# Editing a nanobody against a Kutzneria deaminase

The target was the nucleic acid/nucleotide deaminase of a polymorphic toxin system from Kutzneria.

Target sequence: MSTSEPSRPPWARDAVWAAEVGKEIDPATTDPRTHVTTGIVFDDDGFRFDELVISGEHSEWFVKADAYLREHLTSPAVRKPRLTAVPVASHVEVQLAMLMREFNIKHLTVVINHDSICSGFLSCPRAVAAILPRGSALTVWTRGAGLPSVLEGRRR

Starting nanobody, numbered sequentially: EVQLVESGGGLVQPGGSLRLSCTTSTSVSSLLVVGWYRQAPGKQRELVASIFKRGKKVYADSMKGRFTISRDNARNTVFLEMNNLTTEDTAVYYCNAYLRTGKYSAESYWGQGTQVTVSS

Here is the predicted structure of the unmutated complex.
């Protein structure tokens, strides 16, 4: 792909395409038993990784993300090991970043069933930046977005 | 549940070649990703190569050009061809696979490993 930054396919910058993909995703659930962030994942060749849809606190990727973030971020909220799991680790963006790191994948695009990327003190962009190396990125389409969000890696 | 059986390890001289096999108890084409990992004494387990259900292959940077992963769906087997081996490739090699277990979940399964020893 790109020699200077992750190259995104032209179709991955198209809001019409993202909206059509989004129709295939179950609506976001508020069921407290699942707390599931879901999406459909594409590589740069347009192949779908929908067989690897990441979910909730029951996945291996949640466990890996939670452990990594507790060890490598200095936030007071993250550094309280006797508290509950790091909330952002359950999000598809963060779990997908752990998957990308494990399999040395430079770029993926995901269309998710929520209308925003998590923000706040420990946010999905900050968590993804800590997990992914420089030169890697995750492109995220939220429900109804006209433009994608690009979450770039900063780890070295 | 998926059972994975590695074979093909052994003793080989530097510069030599080996082909490892990972035979799966379920259809290999139904697995989300199958990968080879290795663990040398005193070191962390590390990814060597993986092959995704749709055929995409990923290699650890340090393995480029020497190792090749492939899949034979008819034999339910994933292969790792290792060439130009050095003593630094001495390790136990493990097969790992992910199987979808629900709409939003997958579980990973590990083989027992096969020893590769590169020694003069």
């Amino acid at each position: 792909m790109s020699t200077s930054e992750p190259s995104r396919p032209p179709w991955a910058r198209d809001a019409v395409w993202a909206a059509e993909v989004g129709k295939e995703i179950d609506p976001a659930t508020t069921d407290p038993r699942t707390h599931v962030t879901t999406g459909i994942v594409f590589d740069d060749d347009g192949f779908r990784f929908d067989e690897l849809v990441i979910s909730g606190e029951h996945s291996e990727w949640f466990v890996k993300a939670d452990a990594y973030l507790r060890e490598h971020l200095t936030s007071p909220a993250v550094r309280k090991p006797r508290l509950t799991a790091v909330p952002v680790a359950s999000h598809v963006e963060v779990q997908l970043a752990m998957l990308m790191r494990e399999f040395n994948i430079k770029h993926l695009t995901v269309v998710i069933n929520h209308d925003s990327i998590c923000s706040g003190f420990l946010s999905c962009p900050r968590a993804v930046a800590a997990i992914l190396p420089r030169g890697s990125a995750l492109t995220v389409w939220t429900r109804g977005a006209g433009l994608p969000s690009v979450l770039e890696g900063r780890r070295r | 549940e998926v059972q994975l059986v590695e074979s093909g390890g052994g003793l080989v001289q530097p510069g030599g070649s080996l082909r490892l096999s990972c035979t799966t108890s379920t259809s290999v084409s139904s697995l989300l990703v199958v990968g080879w990992y290795r663990q040398a004494p005193g070191k962390q387990r590390e990814l060597v190569a993986s092959i995704f259900k749709r055929g995409k292959k990923v290699y650890a940077d340090s393995m480029k050009g020497r190792f090749t992963i492939s899949r034979d769906n008819a034999r339910n087997t994933v292969f790792l061809e290792m060439n130009n081996l050095t003593t630094e490739d001495t390790a136990v090699y493990y097969c790992n696979a992910y199987l979808r277990t629900g709409k939003y979940s997958a579980e990973s399964y590990w083989g027992q490993g096969t020893q590769v020893t590169v020694s003069s």

All structures and binding effects here were computed, and none was measured.

## CDR2 and the loop around target Phe49

The first design, R54K + S105T, was predicted to weaken binding. In the template, the best design so far, CDR2's Arg54 lay against target Phe47 and formed a salt bridge with Asp50, while CDR3's Ser105 only grazed the target. The variant had no reliable pose, leaving the cause unclear.

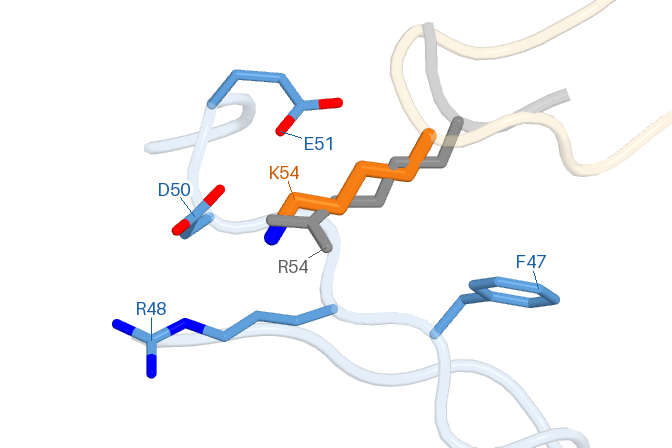
R54K near target Phe47, Arg48, Asp50 and Glu51, with the old side chain gray, the new one orange and target residues blue. Only one of the repeated predictions is pictured each time, with dashes for its possible hydrogen bonds; the description keeps to bonds found in a majority of the models.

With R54Y, the modelled binder held the target about as firmly. Tyrosine gave up the salt bridge and only brushed target Phe47 and Arg48, suggesting that the charge pair was dispensable. The template kept Arg54.

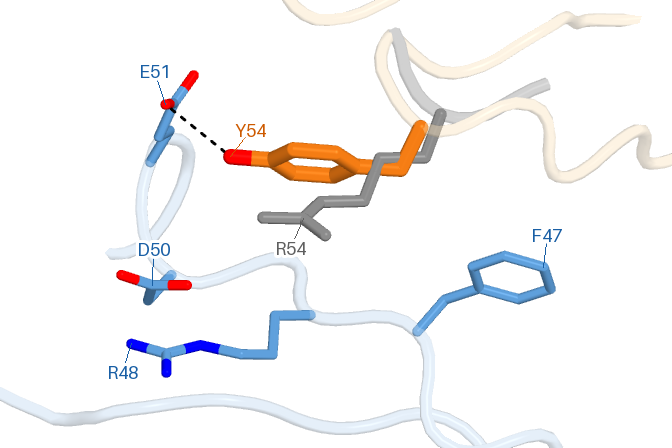
R54Y beside target Phe47, Arg48 and Asp50.

After V33F + F52W, the binder was expected to bind more loosely. CDR1's Val33 and CDR2's Phe52 had both rested on target Phe103, with Phe52 also meeting Phe49. Two larger side chains may have crowded this hydrophobic patch, but no dependable pose emerged to show it.

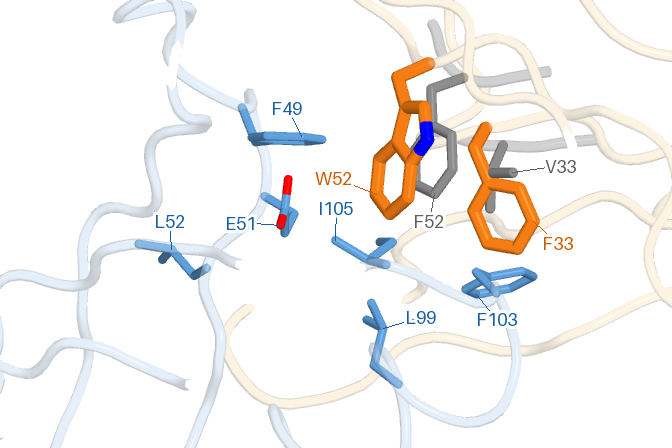
V33F + F52W around target Phe49, Leu52 and Phe103.

F52Y alone made predicted binding far weaker, again without a trustworthy pose. Tyrosine adds just a hydroxyl, so the site by target Phe49 and Phe103 probably had little tolerance for extra bulk or polarity.

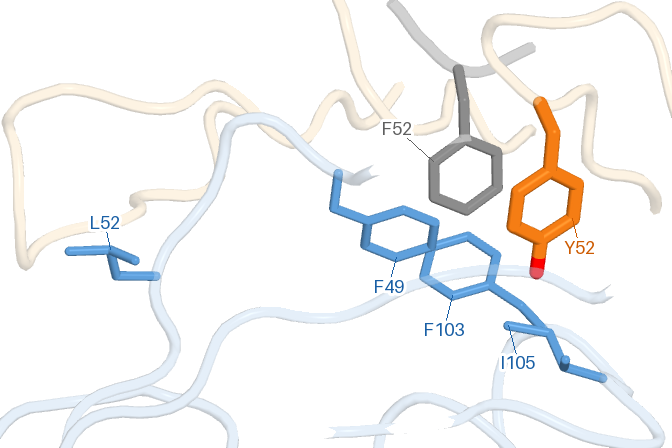
F52Y near target Phe49, Leu52, Phe103 and Ile105.

## CDR3 and the edges of the hydrophobic patch

With K56N + Y98E, the binder held the target far less firmly in the prediction. CDR2's Lys56 had paired with target Asp43, and CDR3's Tyr98 had lain against the helical residues Glu60, Trp61 and Phe103. The edits removed a positive charge and put an acid where a ring had suited the target's aromatics. Either could have hurt, and the new pose was uncertain.

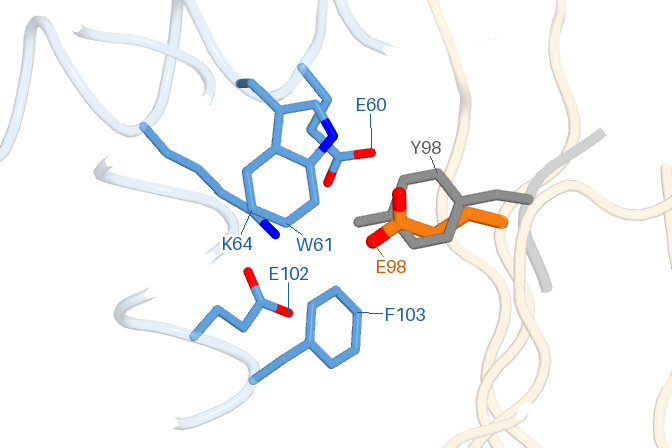
Y98E near target Glu60, Trp61 and Phe103.

After R100Q + A106T, both in CDR3, the binder was predicted to bind tighter, and this became the template. Arg100 had hydrogen-bonded to the backbone of target Asp50 and Glu51, whereas Gln100 barely reached Glu51. Thr106 brushed target His58, Ser59 and Glu60, where alanine had made no steady contact. Binder Tyr98 also gained a hydrogen bond to target Lys64. These mixed changes did not clearly explain the gain, and neither edit could be credited alone.

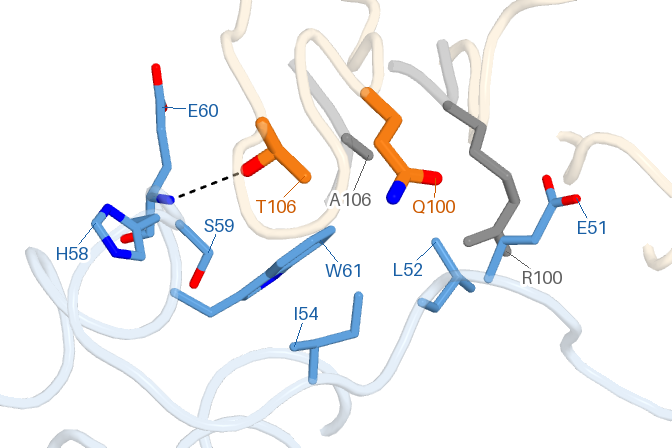
R100Q + A106T with target Glu51, His58, Ser59 and Glu60.

K56R made computed binding weaker. Lys56 had bridged to target Asp43 while lying against Phe47 and Phe49. Arginine paired with both Asp43 and Asp45 but left those rings, and binder Phe52 lost touch with target Leu52. The nonpolar packing may have been worth more than the added salt bridge.

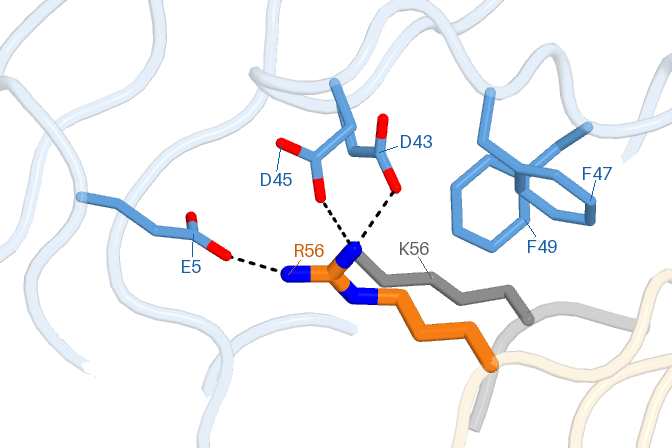
K56R among target Asp43, Asp45, Phe47 and Phe49.

With E107K in CDR3, the modelled binder held the target more firmly, and the edit joined the template. Both side chains only skimmed target Glu60, so relief of repulsion between acids was a plausible cause. Contacts also shifted elsewhere: binder Phe52 reached target Ile105, while framework Asp61 lost its hydrogen bond to target Asn104.

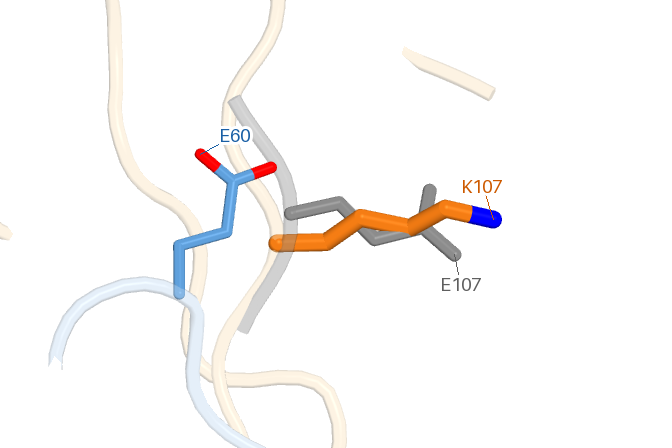
E107K beside target Glu60.

## The surface around target Ile105

After F52Y on this newer template, the binder was expected to bind far more loosely, and no reliable pose was found. Phe52 had been nestled among target Phe49, Leu52, Phe103 and Ile105. These nonpolar side chains offer a hydroxyl no hydrogen-bond partner, which could explain why the edit fared badly on both templates.

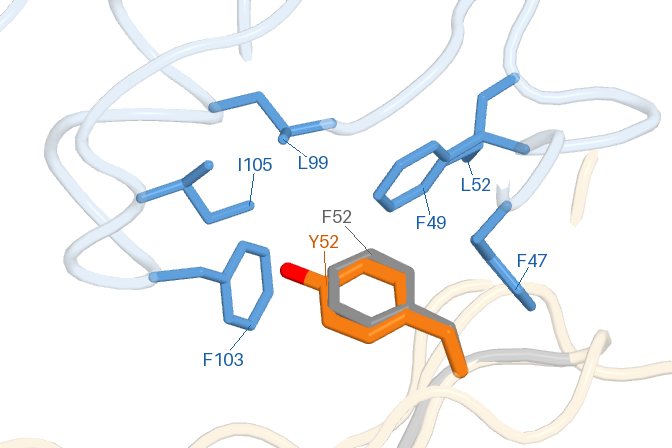
F52Y, overlaid on the template's pose, among target Phe49, Leu52, Phe103 and Ile105.

V58Y in CDR2 made predicted binding stronger and was carried forward. Valine had only grazed target Phe103, Asn104 and Ile105, but the longer tyrosine settled against Ile105, probably extending the hydrophobic contact. Binder Asp61 regained its bond to target Asn104, Lys56 paired with target Asp45, and Arg54 moved away from the like-charged target Arg48.

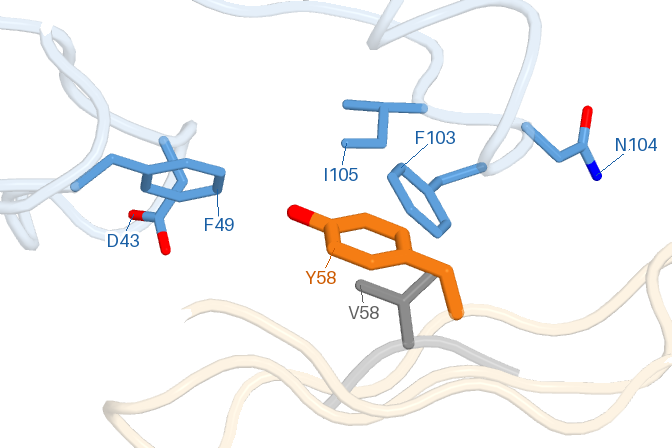
V58Y near target Phe103, Asn104 and Ile105.

## The acidic rim and the aromatic contacts

With K107T, the binder held the target about as firmly in the model, and Lys107 stayed. Threonine, like lysine, hardly touched target Glu60. Since a neutral residue served as well, the earlier gain here probably came from removing the binder's glutamate more than from adding positive charge.

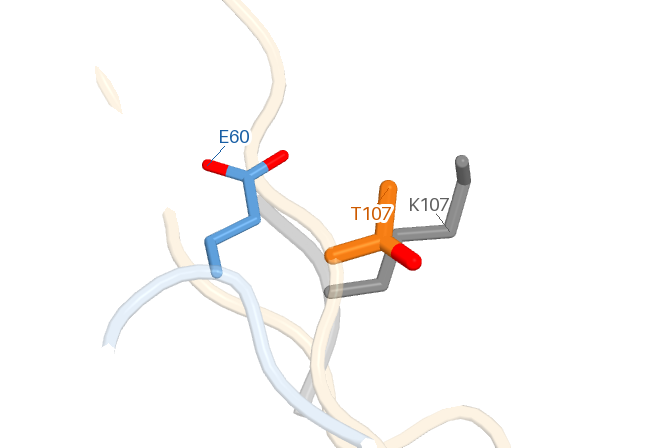
K107T beside target Glu60.

After Y98G + S108G in CDR3, the binder was predicted to bind far more loosely. Tyr98 had covered target Trp61 and Phe103, and Ser108 had hydrogen-bonded to target Glu60. Glycines removed both side chains and may have made the loop floppier, but the pose was too uncertain to say which loss mattered.

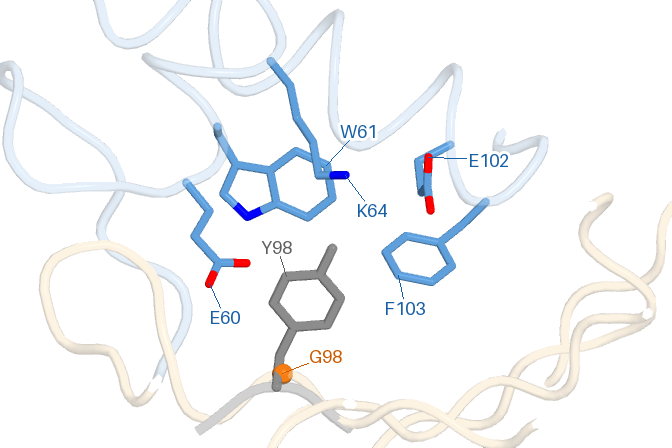
Y98G, overlaid on the template's pose, near target Glu60, Trp61 and Phe103.

L32I in CDR1 left computed binding about the same, and the template kept leucine. Either side chain rested on target Glu51 and Leu52, so this spot seemed indifferent to where a medium-sized hydrophobic residue branched.

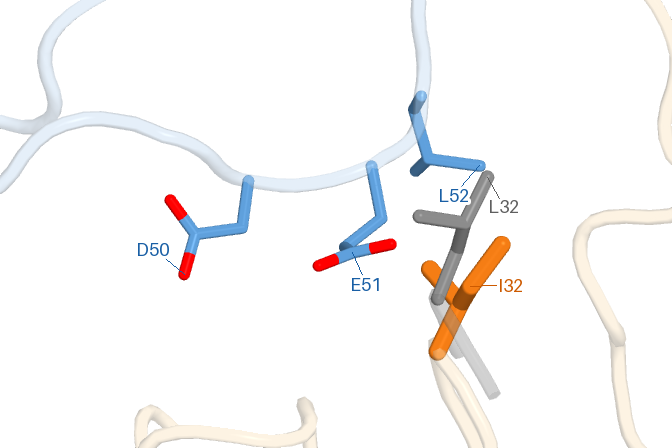
L32I beside target Glu51 and Leu52.

With V33G + Q100E, the modelled binder held the target far less firmly. Val33 had met target Phe103, and Gln100 had by now settled against target Glu51, but neither replacement kept a steady contact. Glycine may have left a gap beside the ring, and glutamate may have been repelled by Glu51. Their effects could not be separated.

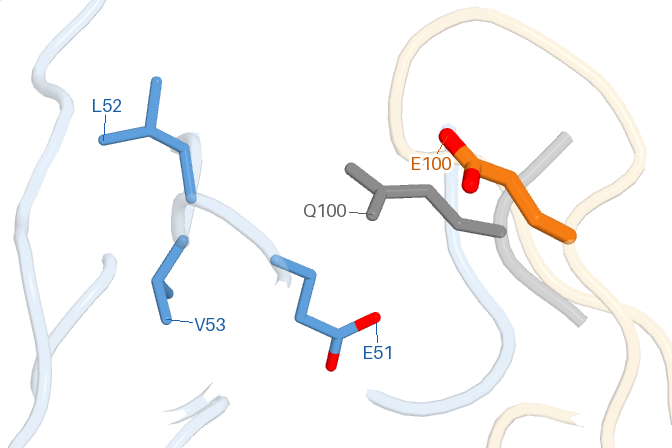
Q100E near target Glu51, Leu52 and Val53.

After F52G + Y58V, the binder was expected to bind far more loosely and had no dependable pose. The edits stripped Phe52's ring from the target's hydrophobic patch and undid the tyrosine that lay on target Ile105. Valine at 58 had supported a pose in earlier templates, so losing Phe52 was probably the larger blow.

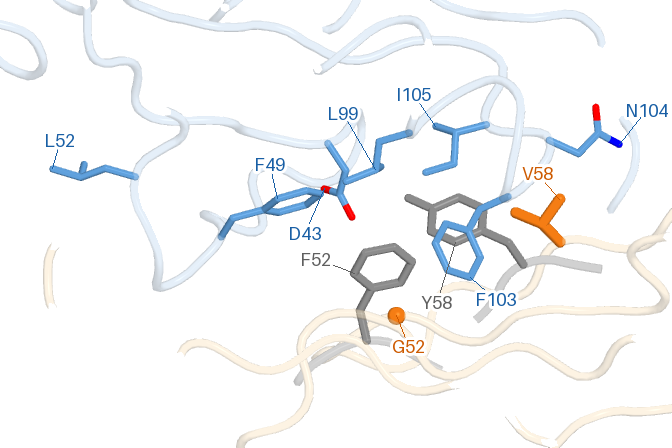
F52G + Y58V around target Phe49, Leu52, Phe103 and Ile105.

Y59V + Y98R made predicted binding far weaker. CDR2's Tyr59 had made a backbone hydrogen bond to target Asn104, which Val59 only brushed. Arg98 still lay against target Trp61 and Phe103 and formed a salt bridge with Glu60, but it also came close to the positive Lys64. That repulsion, the missing aromatic ring or the change at 59 could each have contributed.

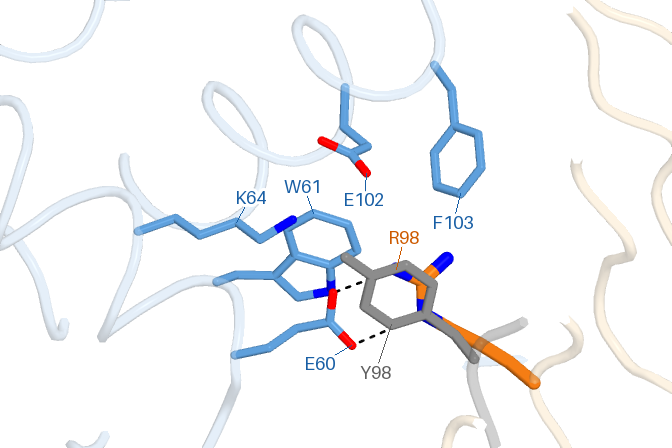
Y98R among target Glu60, Trp61, Lys64 and Phe103.

## The interface as a whole

The best design carried V58Y + R100Q + A106T + E107K. It was predicted to bind far better than the starting nanobody, with moderate confidence in the modelled interface.

Final sequence: EVQLVESGGGLVQPGGSLRLSCTTSTSVSSLLVVGWYRQAPGKQRELVASIFKRGKKYYADSMKGRFTISRDNARNTVFLEMNNLTTEDTAVYYCNAYLQTGKYSTKSYWGQGTQVTVSS

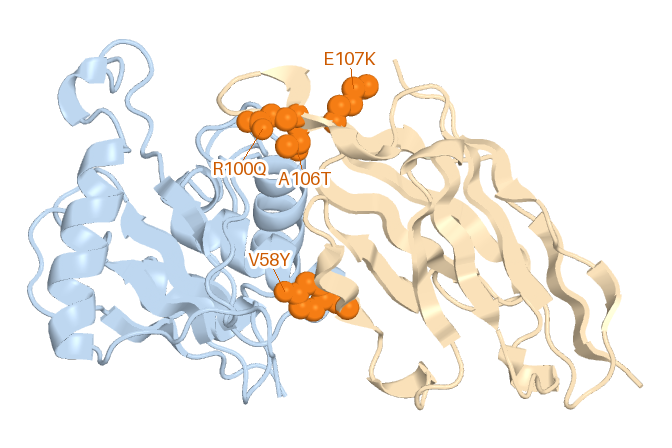
The final complex, with the target pale blue, the binder pale orange and side chains that differ from the start as orange spheres.

The predictions favored a binder that covered target Phe103 and its hydrophobic neighbors. Binder Val33, Leu47, Ser50, Phe52 and Tyr98 all met that ring. Position 52 did best as phenylalanine, with tyrosine clearly disfavored. Tyrosine suited position 58, against target Ile105, and position 98, against target Trp61. Every design that replaced Val33 or Tyr98 fared worse, though each also carried another edit.

Around this core, the models retained hydrogen bonds from binder Tyr37 to target Glu102, from Tyr59's backbone and Asp61 to target Asn104, and from Ser108 to target Glu60. They preferred lysine to arginine at binder position 56 and accepted some variation at 32 and 54. Gln100 and Thr106 were favored as a pair.

The predictions argued against an acid at binder position 107, near target Glu60, and less directly at 98 and 100. They also discouraged trading the core's side chains for glycine, or giving up hydrophobic packing for an extra salt bridge.